Shaping a nanobody against a DUF1492 domain-containing protein

The surface this nanobody covers is mostly helical, a mix of hydrophobic and charged side chains drawn from both ends and the middle of the target chain. The target is a DUF1492 domain-containing protein from Candidatus Pseudoruminococcus. Every structure and binding outcome here is a prediction, with no measured affinity behind it.

Target sequence: MTAKEYLMRIRNLDGFINAKIKEKSELEKQMTCLKSVQFGEKVKTSCSDNAQKTIDKIIDMRNEIDEEIDKLVDLKREVREKINRLSDNRFKSVLIDYYINGMTFDEIAEDIKYSRIHTIRIYGNALDVFEKMILNDIE

Starting nanobody: QVQLQESGGGLVEAGGSLRLSCLGSGLAPFLLSSGWFRQAPGKEREFVASIKFFGGGTNYADSVKGRFTISRDNAKNTVYLQMSSLKPEDTAVYYCAGKGFLGRIVWGQGTQVTVSS

The two are predicted to dock like this:
Amino acid sequence: MTAKEYLMRIRNLDGFINAKIKEKSELEKQMTCLKSVQFGEKVKTSCSDNAQKTIDKIIDMRNEIDEEIDKLVDLKREVREKINRLSDNRFKSVLIDYYINGMTFDEIAEDIKYSRIHTIRIYGNALDVFEKMILNDIE
Amino acid sequence: QVQLQESGGGLVEAGGSLRLSCLGSGLAPFLLSSGWFRQAPGKEREFVASIKFFGGGTNYADSVKGRFTISRDNAKNTVYLQMSSLKPEDTAVYYCAGKGFLGRIVWGQGTQVTVSS
């Protein structure tokens, strides 16, 4: 596995994080409905019996999702910290913008005031230096 | 969160072979290296073998070179230790380990290997 392949997996984590945030939001909606039942309000047909036991289970599921999100965010932070150890500021900026911030090469080129072609050249050089740094660190 | 589970341990006669497996789950695909360590009763845990995920480079303790082979199946998130020409001094609990960017080591629960003479 190359450093490019590894970093692309990091870039793709945003989809997983967004899916987990949506799952958490749905559980919070369910809990709000069930708390209305627990406080003695008239039961809607979408709110079921055993509200307290169900609320406790939903709280556990929400906490598990939060832990998963936190670990994915922590992984991205670890990779950002490693990229920031590069000495060339252009290499740092391009790798962070592309892999961590999810920007396109057109967006990066606009931000750093270079052509798209020159930005891709910087990116290629940055990957080579990053891969060498990682291989030296894990030896 | 990375979870590692060893399997394949057991009792084997001297000169025999075993293959240990370490199944990774959760964030195990994001590890930079994995390895095997072992601990005999009354002794400190010692390094056995490691494999880097980038480039696939391997390293072995001198006591197991030529007898043990570490490998990885990336599709299965599984690391293997093929042990051959086993000796009674190889008797230990074998632990799978994984290492990420910040150097934090994650351990499995261990699998017993016993080599009878």

Numbering runs sequentially along each chain, without an antibody scheme. Each round mutates the nanobody and is compared with the parent, the best design so far. The first parent has no reliable modelled position on the target.

What does P29L+I105T, in the binding loops CDR1 and CDR3, do to the starting design?

Result: Predicted affinity is lower, and the parent stays. Leucine frees a backbone that proline constrained, and threonine adds polarity, but neither design docks convincingly, so contacts offer no explanation.

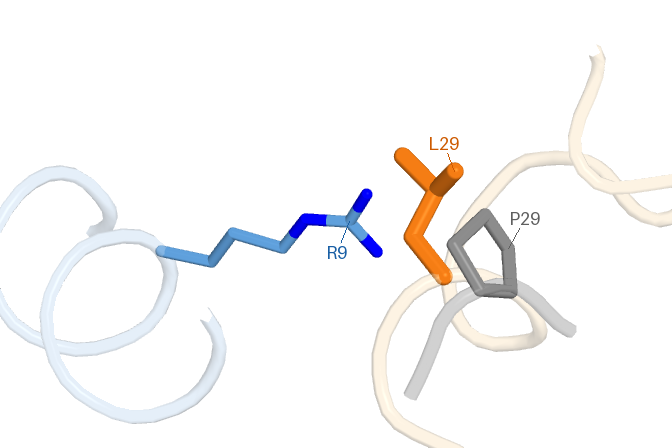
P29L near target R9, with the old side chain gray, the new one orange and target residues blue. Here and below, any dashes link polar atoms that lie close in one sampled model; the text follows the consensus of the predictions, so the two can differ.

How does F54W+L102R, in CDR2 and CDR3, fare?

Result: It ranks worse and is dropped. A larger ring arrives together with a positive charge, and with the pose still uncertain, neither can be singled out.

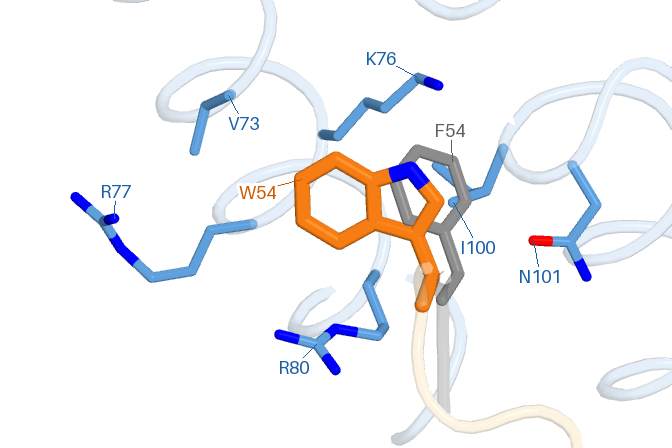
F54W near target V73, K76, R77 and R80, with the old binder laid onto the new pose.

What happens with F54A alone?

Result: The mutation is predicted to weaken binding and is discarded. Removing the ring may cost useful hydrophobic surface, though there is no dependable pose to confirm it.

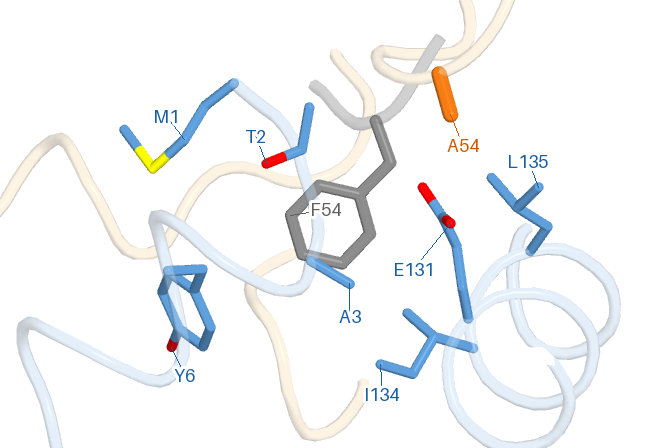
F54A beside target A3, Y6, I134 and L135.

What about L32V, in CDR1?

Result: Predicted affinity is higher, and this becomes the parent. A credible pose now appears, with binder V32 against target Y6. The shorter, branched side chain may let the loop settle more comfortably beside that ring.

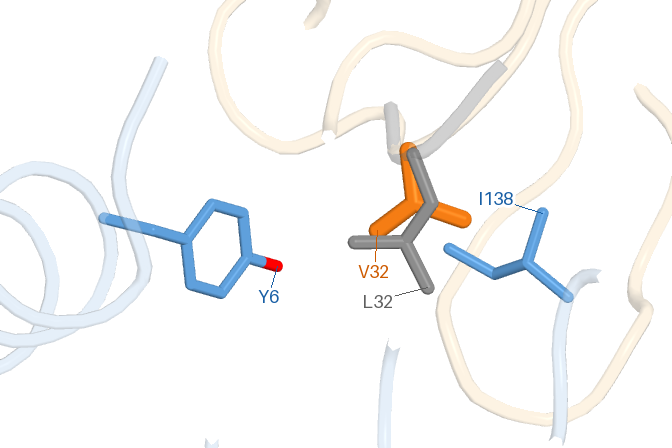
L32V with target Y6 and I138.

How does F101L, in CDR3, compare?

Result: It is predicted to bind more tightly and is carried forward. Leucine keeps phenylalanine's contacts with target Y6, V79, K82 and I134, gives up F130, and adds a backbone hydrogen bond to K82. Elsewhere, binder K52 forms a salt bridge with target E139 and binder L102 reaches target K82, while packing around binder F30 and F54 shifts. A smaller hydrophobic group seems to seat CDR3 better.

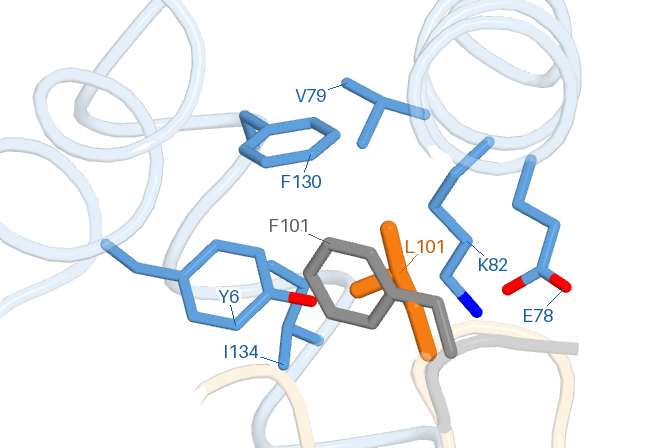
F101L among target Y6, V79, K82, F130 and I134.

What does F53Y do in CDR2?

Result: Predicted affinity is about the same, so the parent stays. Both residues form a backbone hydrogen bond with target M1, a bond that needs no particular side chain. Tyrosine also leans on M1 and binder F30 regains target L13, but binder L101 loses target Y6, so the changes may cancel.

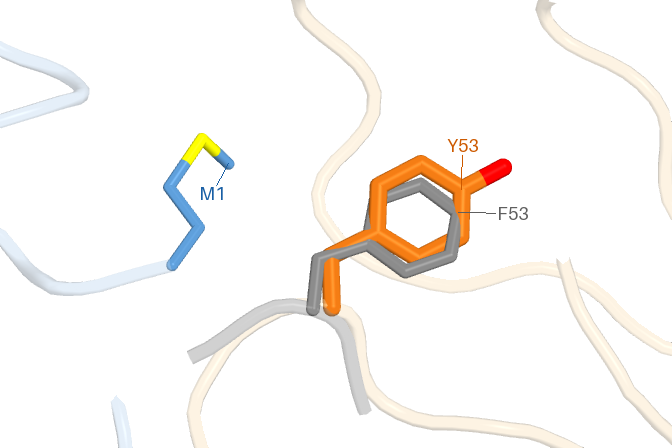
F53Y beside target M1.

What follows from F30W+F54L, in CDR1 and CDR2?

Result: The pair is predicted to strengthen binding, and both mutations are kept. Tryptophan preserves the backbone hydrogen bond to target Y6 and lays a broader ring over the same Y6, R9, I10 and L75. Leucine retains target A3, Y6 and I134 but releases M1 and L135, while binder G55 gains a backbone hydrogen bond with M1. Either mutation could account for the gain.

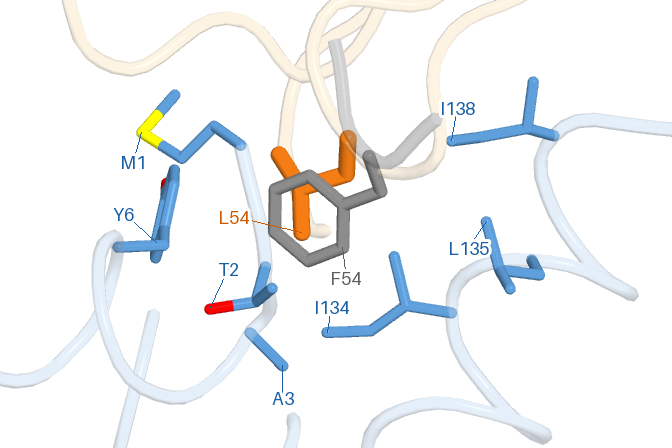
F54L with target M1, A3, Y6, I134 and L135.

How does L27I+L54F, in the same loops, turn out?

Result: It ranks far worse and is set aside. Binder L27 rested against target K71, whereas isoleucine only grazes K71 and L75. Phenylalanine at 54 regains target M1, and binder V32 reaches target I134, yet these additions do not compensate. Looser packing at 27 or the returning ring could be responsible.

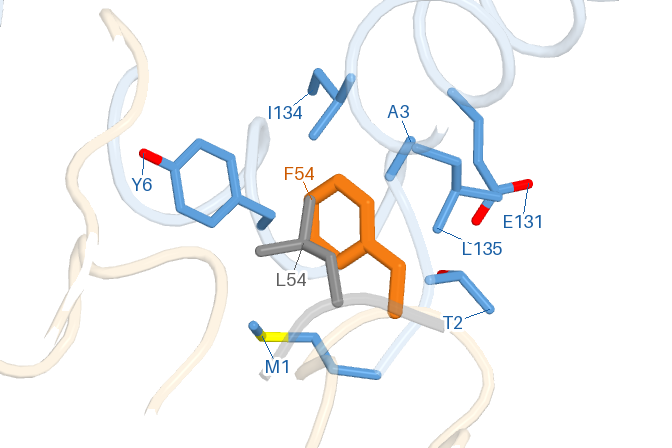
L54F with target M1, A3, Y6 and I134.

And L54Q by itself?

Result: Predicted affinity is far lower, and the parent stands. Leucine lay against target A3, Y6 and I134, but with glutamine the model no longer places the nanobody reliably. A polar amide probably suits that greasy patch poorly.

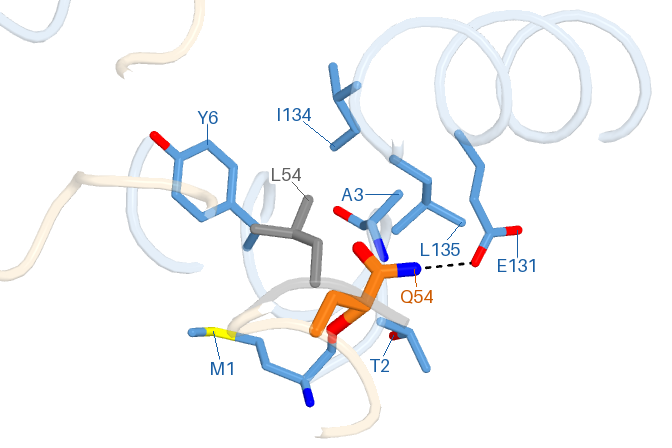
L54Q near target A3, Y6, I134 and L135.

What comes of P29G+G55K, in CDR1 and CDR2?

Result: The design ranks better and becomes the parent. Glycine keeps the backbone hydrogen bond that proline made to target R9. Lysine keeps the backbone bond with target M1, adds a salt bridge to E131 and rests against L135, using both its charged tip and its hydrocarbon stem. Binder V32 and S33 also pick up target I134 and I138, respectively. The lysine is an appealing explanation, but the glycine may contribute too.

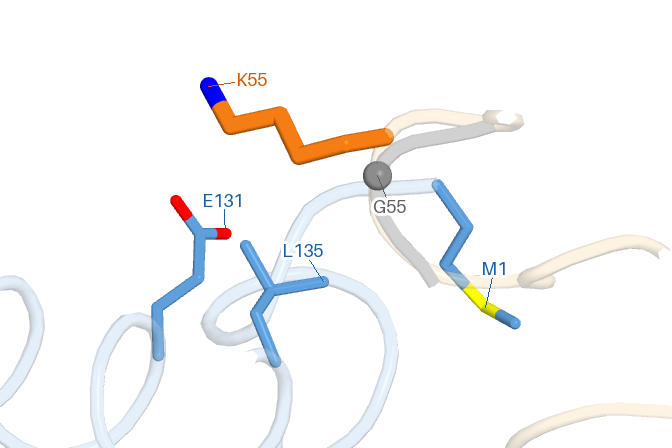
G55K with target M1, E131 and L135.

Where does L27S+S33H, both in CDR1, lead?

Result: It is predicted to bind far more weakly and is dropped. Leucine at 27 covered target K71 and L75, while the small, polar serine scarcely reaches K71. Histidine at 33 meets target I138 as serine did, but binder K99 loses its hydrogen bond to the I138 backbone. Lost packing and crowding are both plausible causes.

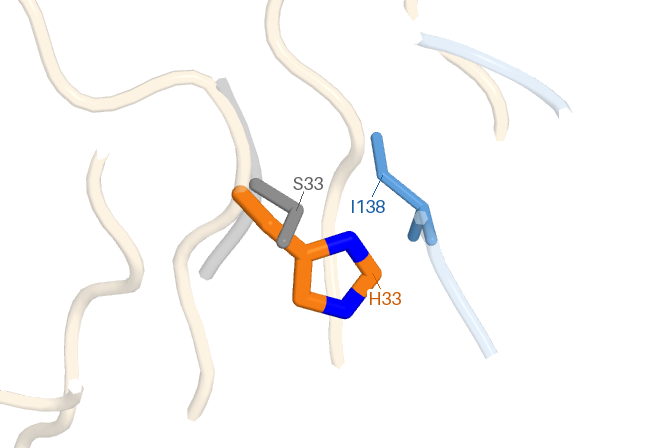
S33H beside target I138.

What is the effect of W30F+K52R, in CDR1 and CDR2?

Result: Predicted affinity is lower, so neither is kept. Phenylalanine has the same target partners as tryptophan, and arginine touches target I138 as lysine did. Nearby, however, binder V32 loses target I134, and binder S33 and K99 lose I138. Either mutation may have shifted the loops.

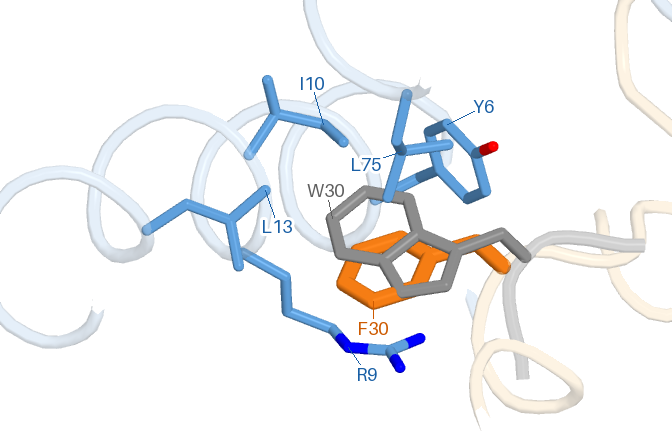
W30F among target Y6, R9, I10, L13 and L75.

What if CDR1 takes V32L?

Result: The reversal is predicted to weaken binding, and valine stays. Leucine holds target Y6 and I138 but loses I134. Binder L54 gains target M1 and L135, and binder K99 moves its hydrogen bond from the backbone of target I138 to that of D137. As in the L32V round, the more compact residue appears to fit better.

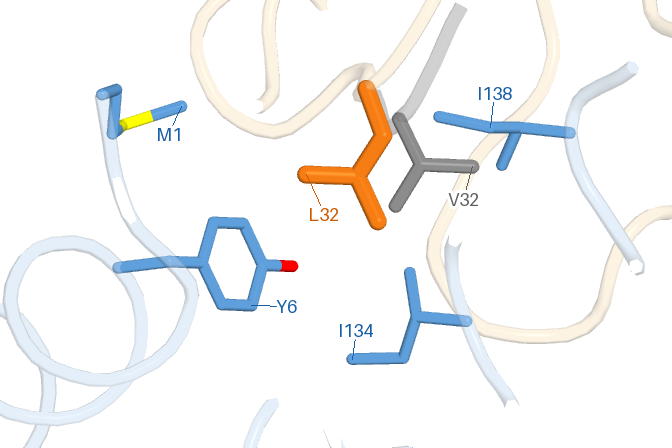
V32L with target M1, Y6, I134 and I138.

How does S33M+L102K, in CDR1 and CDR3, perform?

Result: It ranks far worse and is discarded. Methionine still meets target I138. Leucine at 102 lay along target E78, E81 and K82; lysine keeps E78 and forms a salt bridge with E81, but leaves K82. Binder L101 also stops packing against target K82, and binder L54 loses target A3. The new charge pair apparently cannot offset the lost packing, whichever mutation causes it.

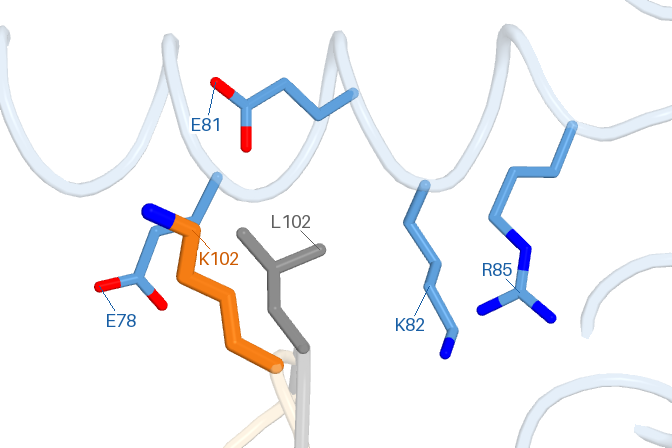
L102K with target E78, E81, K82 and R85.

What does L101T do in CDR3?

Result: It is predicted to weaken binding greatly, so leucine remains. The parent's L101 sits among target Y6, V79, K82 and I134, whereas the variant has no trustworthy pose. Threonine is probably too short and polar to fill that space.

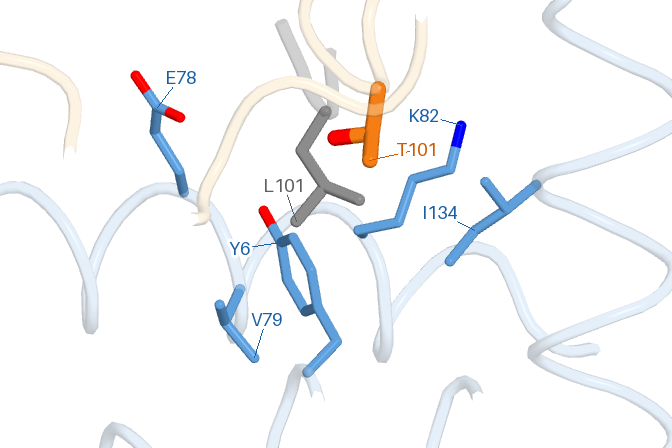
L101T near target Y6, V79, K82 and I134, with the variant laid onto the earlier design's pose.

What about V32Y+K99V, in CDR1 and CDR3?

Result: Predicted affinity is far lower, the pose becomes uncertain, and the parent stays. Tyrosine may be too bulky where valine nestled against target Y6, I134 and I138. Valine at 99 also lacks lysine's amino group for bonding to the target I138 backbone. The effects cannot be separated.

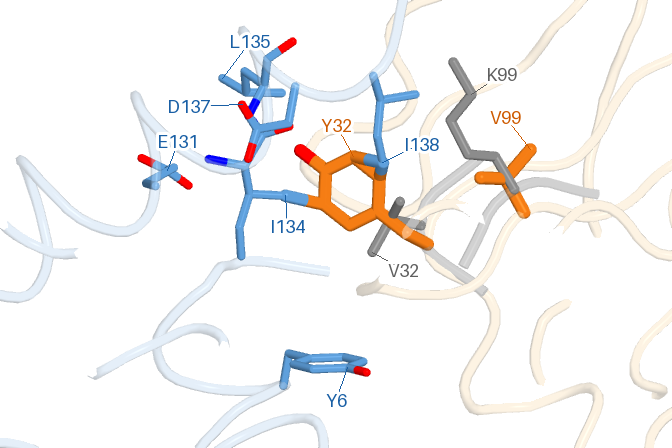
V32Y+K99V near target Y6, I134, D137 and I138.

How does F53Y+L101Y, in CDR2 and CDR3, compare?

Result: It is predicted to bind far more weakly and is dropped. With no convincing pose, neither the bond from 53 to target M1 nor the packing at 101 can be traced. F53Y was neutral in an earlier parent, so suspicion falls on binder Y101, whose ring and hydroxyl may not fit where leucine did.

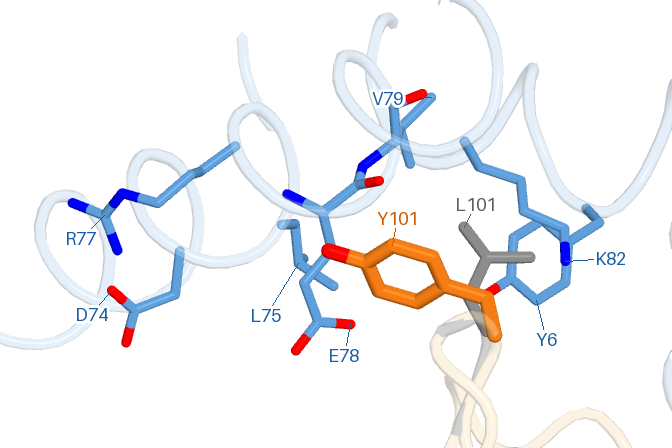
F53Y+L101Y, showing L101Y near target Y6, L75, V79 and K82, with the variant laid onto the earlier design's pose.

The best design overall carries P29G+F30W+L32V+F54L+G55K+F101L. It ranks far better than the start, and its predicted interface is moderately confident.

Final nanobody: QVQLQESGGGLVEAGGSLRLSCLGSGLAGWLVSSGWFRQAPGKEREFVASIKFLKGGTNYADSVKGRFTISRDNAKNTVYLQMSSLKPEDTAVYYCAGKGLLGRIVWGQGTQVTVSS

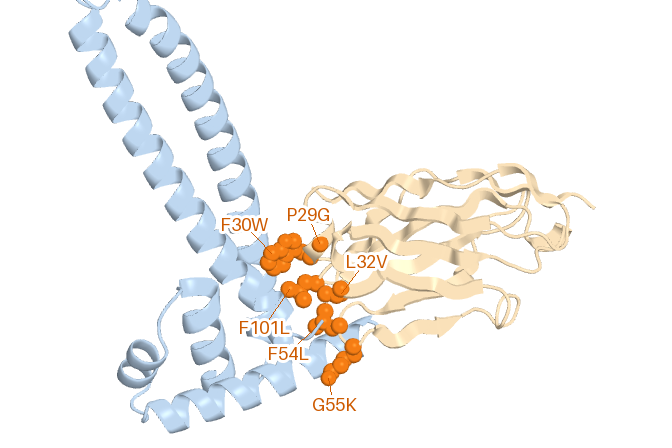
The final complex, with the target pale blue, the binder pale orange and side chains that differ from the start as orange spheres.

So what does this target want? The predictions favor well-sized hydrophobic side chains around target Y6 and I134. Single mutations support a compact valine at binder position 32 and leucines at 54 and 101. Paired mutations suggest, less firmly, tryptophan at 30 over target Y6, R9, I10 and L75, leucine at 27 against K71 and L75, leucine at 102 along E78, E81 and K82, and a small serine at 33 beside I138.

Around that core, the favored design has backbone hydrogen bonds from binder G29, W30, F53, K55 and L101, with binder K55 reaching target E131 and binder K99 bonding to the target I138 backbone. The predictions argue against polar residues at 54 or 101, extra bulk at 32 or 101, and giving up snug packing to gain a salt bridge.